# A Phenylalanine on a Helical Face: Swaps in a Minibinder

One phenylalanine stands out on this target. It belongs to a helix, and a large share of the binder's greasy side chains gather around it. Nearby lie a tyrosine that offers an aromatic surface, an arginine paired with an aspartate, and a glutamate and a lysine that offer charge. The target is a phage integrase SAM-like domain-containing protein from Sphingobacteriaceae; the binder is a 72-residue minibinder.

All structures and binding effects below are computed predictions; nothing here has been measured.

Target sequence: MLGNREETKILNKYIDQFQAKVYEAQDILIRESLEVTADAIRNQVLGKKEAVKTIIEIFTEHNNKVEALVGKEFAAGTLERYKTSLKHTQDFIEWKYKVKDLDIKKIDNHFISEYEFYLRTVRNCANNSAVKYIKNFGKIVRICLANSWITANWNCNSLLEVFYCQIIVF

Starting binder, the first template: MEEEFEEKVNKVLIVLIEIFMSGDGIKRTFRRIAKKLSRAVGDFSEEELREVILYLIKLGLFQFDEEEEERR

Modelled complex:
């Protein structure tokens, strides 16, 4: 108890400092209109640069790479279609989740079903347009899988199955 | 081994953050935090929480304000 009493006093100081960092991280996430989750707070506190991968971040990075290859591997029209798809995805996330961006680990069958519903009802997209936007989002999912940022599990396999059914009409 | 410890640290941090986010107004002493973590994680001890805090200190997360003036 004697040495434990001094150590406990020191440990309580660190607990207080960590708590303060948690609330500071929470304030930052709120000001930036980001989802406030324990994962996001942990990453903010630790200063991890790779800790949280988000949908709009990854989609934006993809579009930047496409832009760099316009005239080489991609036509300018292809870039414009990806920019439009990004805007629809961002608008959906704001409509459904009330945040500007969402953790890629939130991508599941429910997310895709709600996105399709959004495109067909709120955006009133024609069937062919909705299929195209879902196909473009499927590109983002494949990027996440290829980089091992999400795992190929039954939920991810189901997402790919949905994409194949909707994208590959034949 | 190092990967197993880091995963344990990450799991503990998530639960700890959830405890603070709950805002239950309870004093957040080391012993009370360890008790809450034991209930949430199961099979978790005060010694393990001490190890997590020491790891965070090694990462440079904390300020040593009482000692900062000595380094200047």

The phenylalanine is the target's F18. In the starting model the binder's helix 1 covers it with L13, L16, I17 and F20, while L56, L61 and F62 reach it from helix 3 and the loop that follows. Each round applies its swaps to the current template, the best design so far.

## E to R at position 7, R to F at position 28

Q: Binder E7, in helix 1, has no steady target contact. Binder R28, in a loop, rests against the target's Q19. What happens when both change?

A: The pair comes out ahead in the prediction, and both swaps enter the template. R7 still touches nothing steadily, and F28 sits only lightly near the target's I15, D16 and Q19. The pose shifts, though: binder N10 now meets the target's R42, and the backbones of G25 and I26 hydrogen-bond to Y23 and Q19. The gain may come from this resettling, and neither swap can be credited alone.

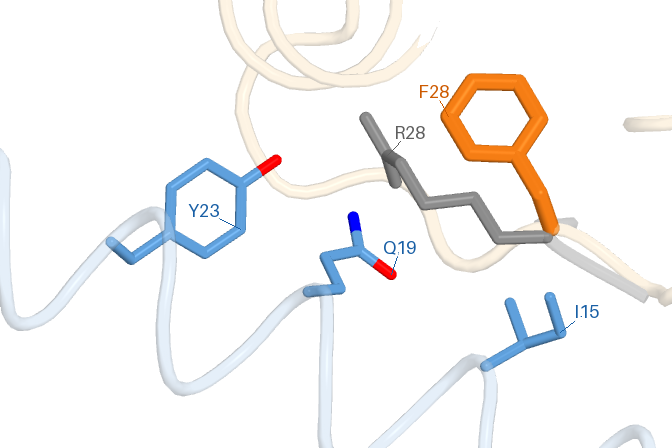
R to F at position 28 near the target's I15, Q19 and Y23, with the old side chain gray, the new one orange and target residues blue. Throughout, dashed lines are the polar contacts of just the one model drawn; the text follows the consensus of the predictions, so the two can differ.

## F to M at position 20, R to E at position 50

Q: Binder F20, in helix 1, covers the target's F18, Q19 and V22, and its backbone hydrogen-bonds to Y23. Binder R50, in helix 3, forms a salt bridge with the target's E7. Can both be replaced?

A: The prediction is level with the template, which stays as it is. M20 keeps every contact of F20, probably because it is also large and nonpolar. E50 loses the salt bridge, as expected when acid faces acid, and only grazes L11. That loss carries no visible cost here.

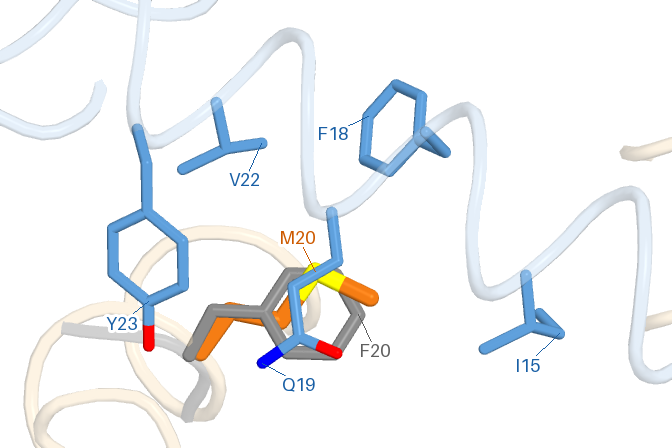
F to M at position 20, with the target's I15, F18, Q19, V22 and Y23.

## I to V at position 14, I to V at position 57

Q: Binder I14, in helix 1, touches the target's A38, D39 and R42. Binder I57, in helix 3, lies against Y14. Does trimming both matter?

A: Hardly: predicted binding is about unchanged, and the template stands. V14 keeps only R42, while V57 keeps Y14. Valine is slightly smaller than isoleucine but just as nonpolar, which likely explains the small effect.

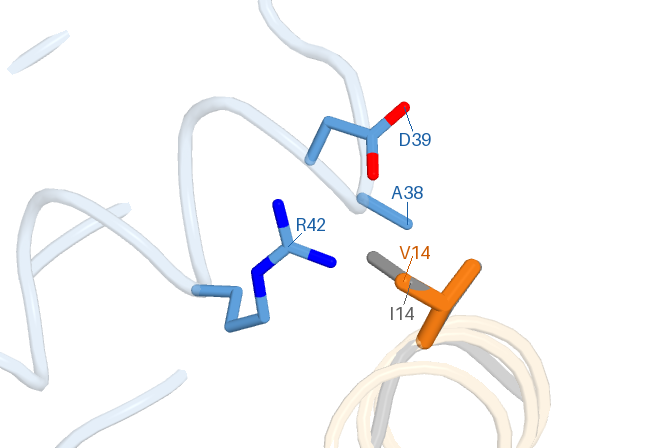
I to V at position 14, with the target's A38, D39 and R42.

## F to N at position 30, L to I at position 61

Q: Binder F30, in helix 2, presses on the target's L11 and I15, and its backbone hydrogen-bonds to N12. Binder L61, in a loop, touches F18, V45 and L46. What do these swaps do?

A: They are predicted to weaken binding by a large margin, so the template keeps F30 and L61. The model no longer settles on a trustworthy placement, so no new contacts can be read. A polar asparagine is a poor match for L11 and I15, which is a plausible cause, but the pair is not separated.

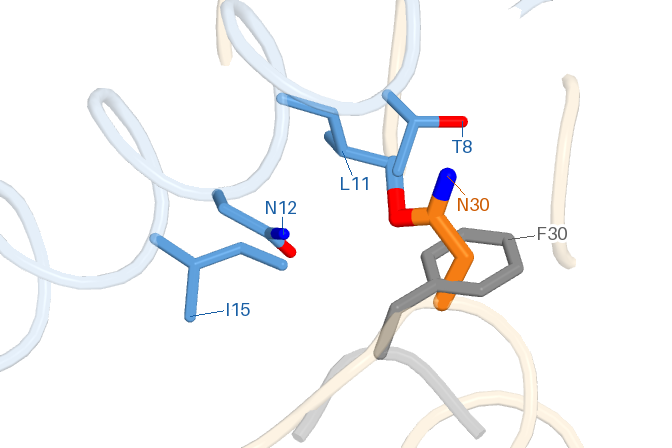
F to N at position 30, with the target's T8, L11, N12 and I15.

## L to M at position 56, F to D at position 62

Q: Binder L56, in helix 3, touches the target's F18. Binder F62, in a loop, covers Y14, Q17 and F18. How does the pair fare?

A: It falls behind in the prediction, and the template is kept. M56 only grazes F18, and D62 has no steady contact. The pose moves: L54 gains L11, while L61 loses L46. A small, charged aspartate probably cannot replace an aromatic ring beside Y14 and F18, though M56 may share the blame.

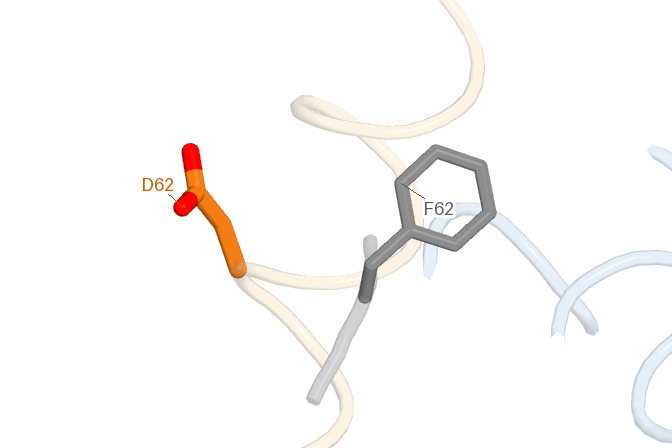
F to D at position 62, where no target residue is close enough to be drawn.

## F to L at position 28, F to K at position 62

Q: Binder F28 sits lightly near the target's I15, D16 and Q19. Binder F62 again covers Y14, Q17 and F18. What follows from leucine and lysine?

A: Binding is predicted to be impaired severely, and neither swap is kept. L28 keeps the same light contacts, but K62 has none that hold. In the shifted pose M21, L54 and I57 pick up V36, L11 and I15, while N10 loses R42, I17 loses F18 and I53 loses L11. Charge in place of the ring at position 62 is the likelier problem, as lysine loses the same contacts that aspartate did.

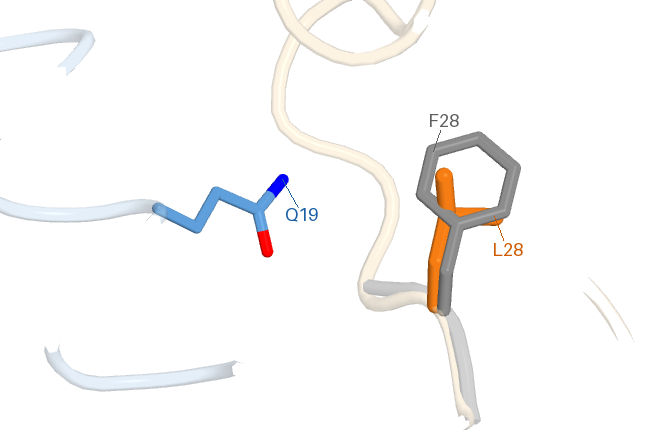
F to L at position 28, with the target's Q19.

## E to L at position 18, I to Y at position 53

Q: Binder E18, in helix 1, touches the target's A38. Binder I53, in helix 3, sits among L11, Y14 and I15. Can leucine and tyrosine take over?

A: The design comes out far behind in the prediction, leaving the template unchanged. No reliable placement emerges, so contacts cannot explain the drop. Tyrosine's greater bulk at position 53 may be hard to fit, but leucine at 18 is equally open to suspicion.

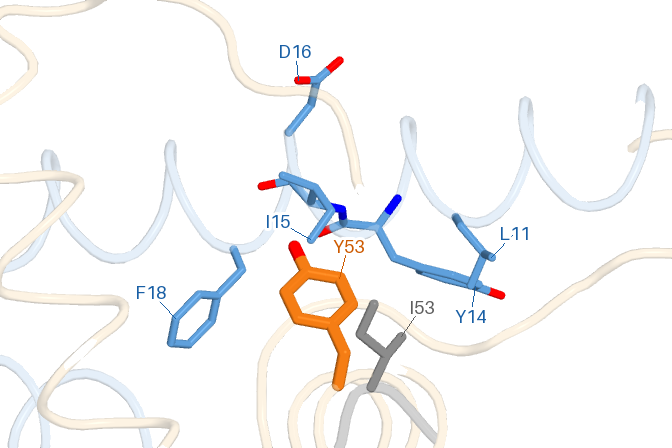
I to Y at position 53, with the target's L11, Y14, I15, D16 and F18.

## I to W at position 14, F to H at position 20

Q: Binder I14 touches the target's A38, D39 and R42. Binder F20 covers F18, Q19 and V22, with its backbone bonded to Y23. What if they become tryptophan and histidine?

A: A large loss is predicted, and both swaps are dropped. The model again finds no dependable pose. Histidine is more polar than the phenylalanine and methionine that kept the F20 contacts, and tryptophan is much bulkier than isoleucine; either could be at fault.

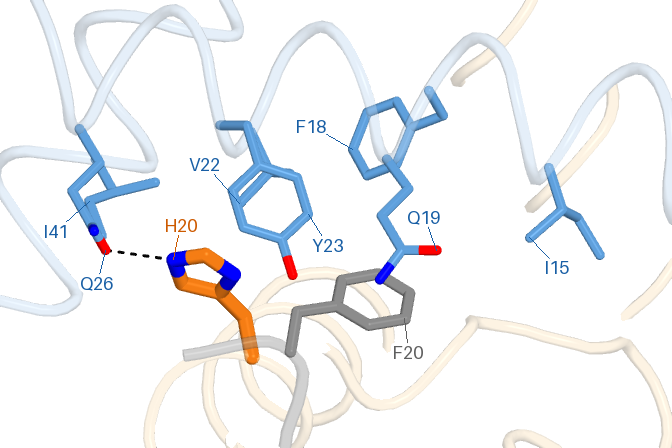
F to H at position 20, with the target's I15, F18, Q19, V22, Y23, Q26 and I41.

## F to H at position 28, L to F at position 56

Q: Binder F28 has its light contacts with the target's I15, D16 and Q19, and binder L56 touches F18. Does this pair help?

A: No: it is predicted to weaken binding, and the template holds. H28 keeps the light contacts, whereas F56 loses F18 and N10 loses R42. The larger ring at position 56 may simply not fit where leucine did.

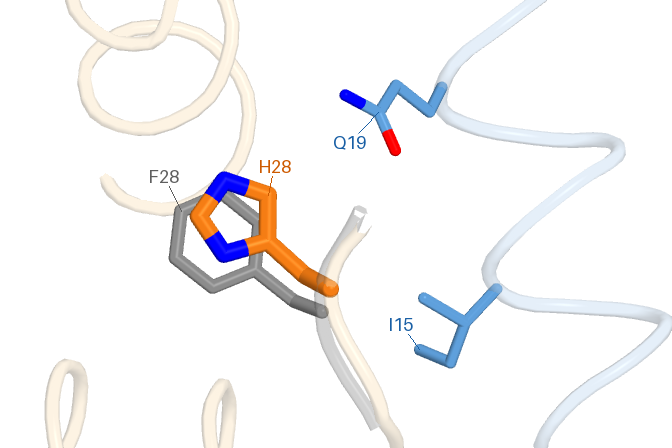
F to H at position 28, with the target's I15 and Q19.

## N to D at position 10, L to A at position 61

Q: Binder N10, in helix 1, hydrogen-bonds to the target's R42. Binder L61 touches F18, V45 and L46. What changes?

A: The variant lands behind the template, which is retained. D10 forms a salt bridge with R42, so that contact survives in another form. A61 merely brushes K21. Alanine's small side chain probably gives up too much nonpolar contact, though the swaps were not tested apart.

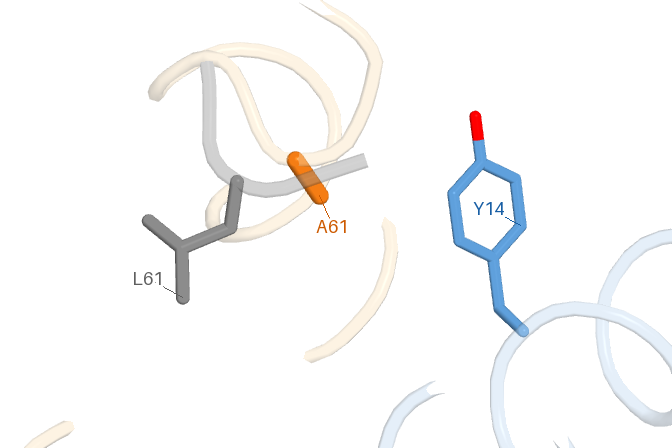
L to A at position 61, with the target's Y14.

## I to N at position 14, L to R at position 54

Q: Binder I14 touches the target's A38, D39 and R42. Binder L54, in helix 3, has no steady contact. Is polarity tolerated at both?

A: The pair is predicted to improve binding, and both swaps join the template. N14 keeps A38 and hydrogen-bonds to D39 and R42; R54 still touches nothing steadily, and L61 gains K21. A polar side chain plausibly suits the charged D39 and R42, but R54 may contribute too.

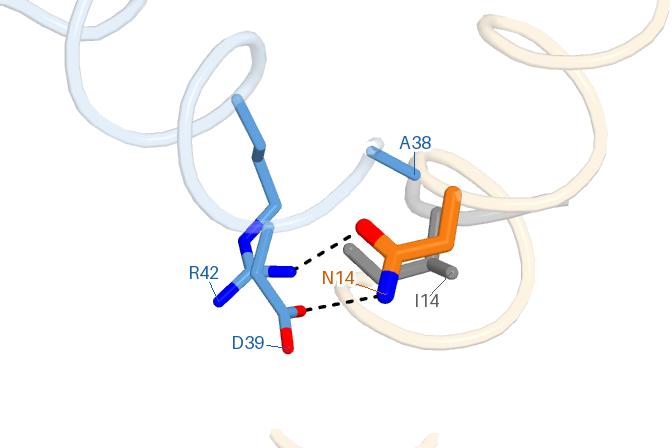
I to N at position 14, with the target's A38, D39 and R42.

## E to P at position 3, G to A at position 23

Q: Binder E3 and G23, both in helix 1, have no steady target contact. Can changes there matter?

A: Yes, the prediction puts this design ahead, and P3 and A23 are carried forward. P3 touches nothing, and A23 only grazes the target's Y23. Elsewhere, the backbone of L61 hydrogen-bonds to K21, and D65 forms a salt bridge with K13. The direct contacts do not show which swap matters.

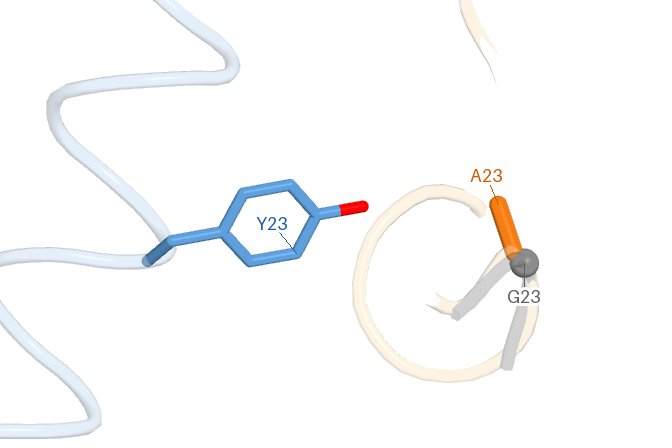
G to A at position 23, with the target's Y23.

## G to M at position 60, D to N at position 65

Q: Binder G60, in a loop, has no steady contact. Binder D65, in helix 4, forms a salt bridge with the target's K13. What do the swaps bring?

A: They bring a steep predicted loss, and the template stays. M60 reaches F18, but N65 is uncharged and loses K13. As the pose shifts, M21 gains T37, R54 gains a salt bridge with E7, and I57 gains L11; N10 loses R42, and N14 loses A38 and D39. M60's added bulk may force that shift.

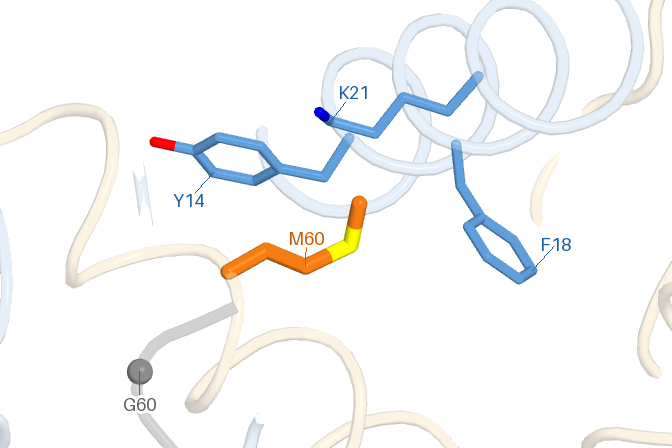
G to M at position 60, with the target's Y14, F18 and K21.

## I to V at position 57, D to Q at position 65

Q: Binder I57 lies against the target's Y14, and D65 is paired with K13. Are both needed as they are?

A: Predicted binding stays level, and the template is unchanged. V57 keeps Y14, while uncharged Q65 loses K13. The salt bridge therefore seems to add little, which makes M60 the stronger suspect in the previous round.

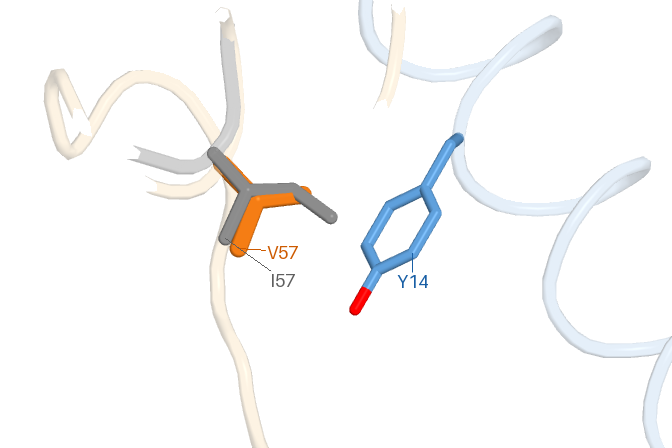
I to V at position 57, with the target's Y14.

## E to L at position 6, I to L at position 57

Q: Binder E6, in helix 1, has no steady contact, and I57 lies against the target's Y14. Does leucine serve at both?

A: This variant is predicted to bind far more weakly, so the template keeps E6 and I57. L57 still touches Y14 and L6 touches nothing, but the L61 backbone bond to K21 and the D65 salt bridge disappear. Those losses do not fully explain so large a drop.

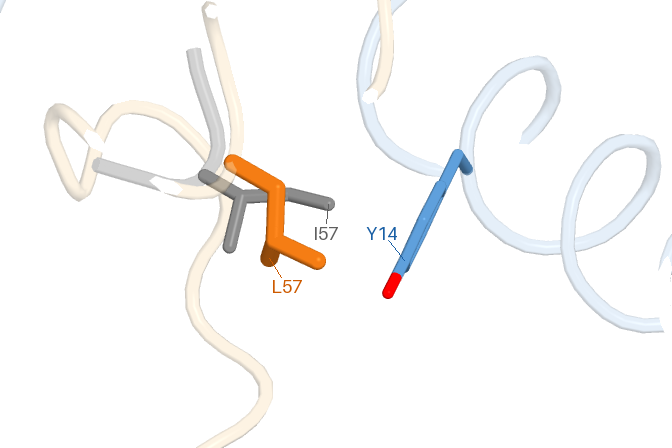
I to L at position 57, with the target's Y14.

## The final template

The best design carries R7, F28, N14, R54, P3 and A23, and is predicted to bind far better than the start.

Final binder: MEPEFERKVNKVLNVLIEIFMSADGIKFTFRRIAKKLSRAVGDFSEEELREVIRYLIKLGLFQFDEEEEERR

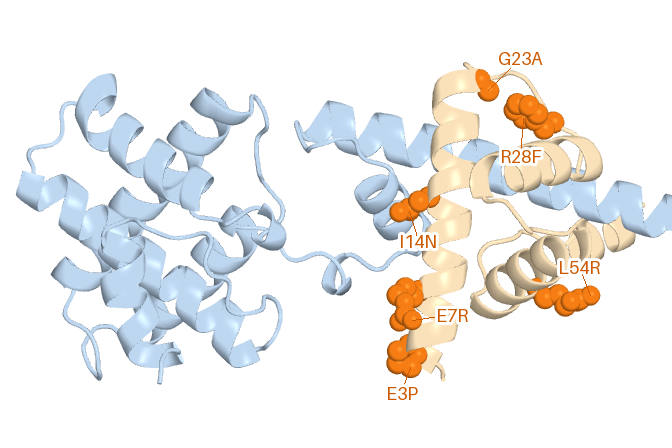
The whole final complex, target pale blue and binder pale orange, with side chains that differ from the start as orange spheres.

## What this target wants from a binder

The predictions favor a broad nonpolar surface around the target's F18. Binder L13, L16 and I17 supply much of it but were never swapped. Position 20 accepts phenylalanine or methionine; histidine appears only in a failing pair. Leucine is the best choice seen at 56 and 61, and phenylalanine at 62, where both charged replacements lose their contacts.

Near the target's L11, Y14 and I15, keep F30 and I53 nonpolar. Position 57 tolerates isoleucine or valine, while leucine remains doubtful because it came with another swap. At position 14, facing D39 and R42, asparagine looks best, valine is neutral and tryptophan is suspect.

Salt bridges to the target's E7 and K13 look optional: R50 and D65 each lost theirs without a visible predicted cost. Avoid charge at position 62, and be wary of bulk at 60. Because every round paired two swaps, these remain leanings rather than proofs.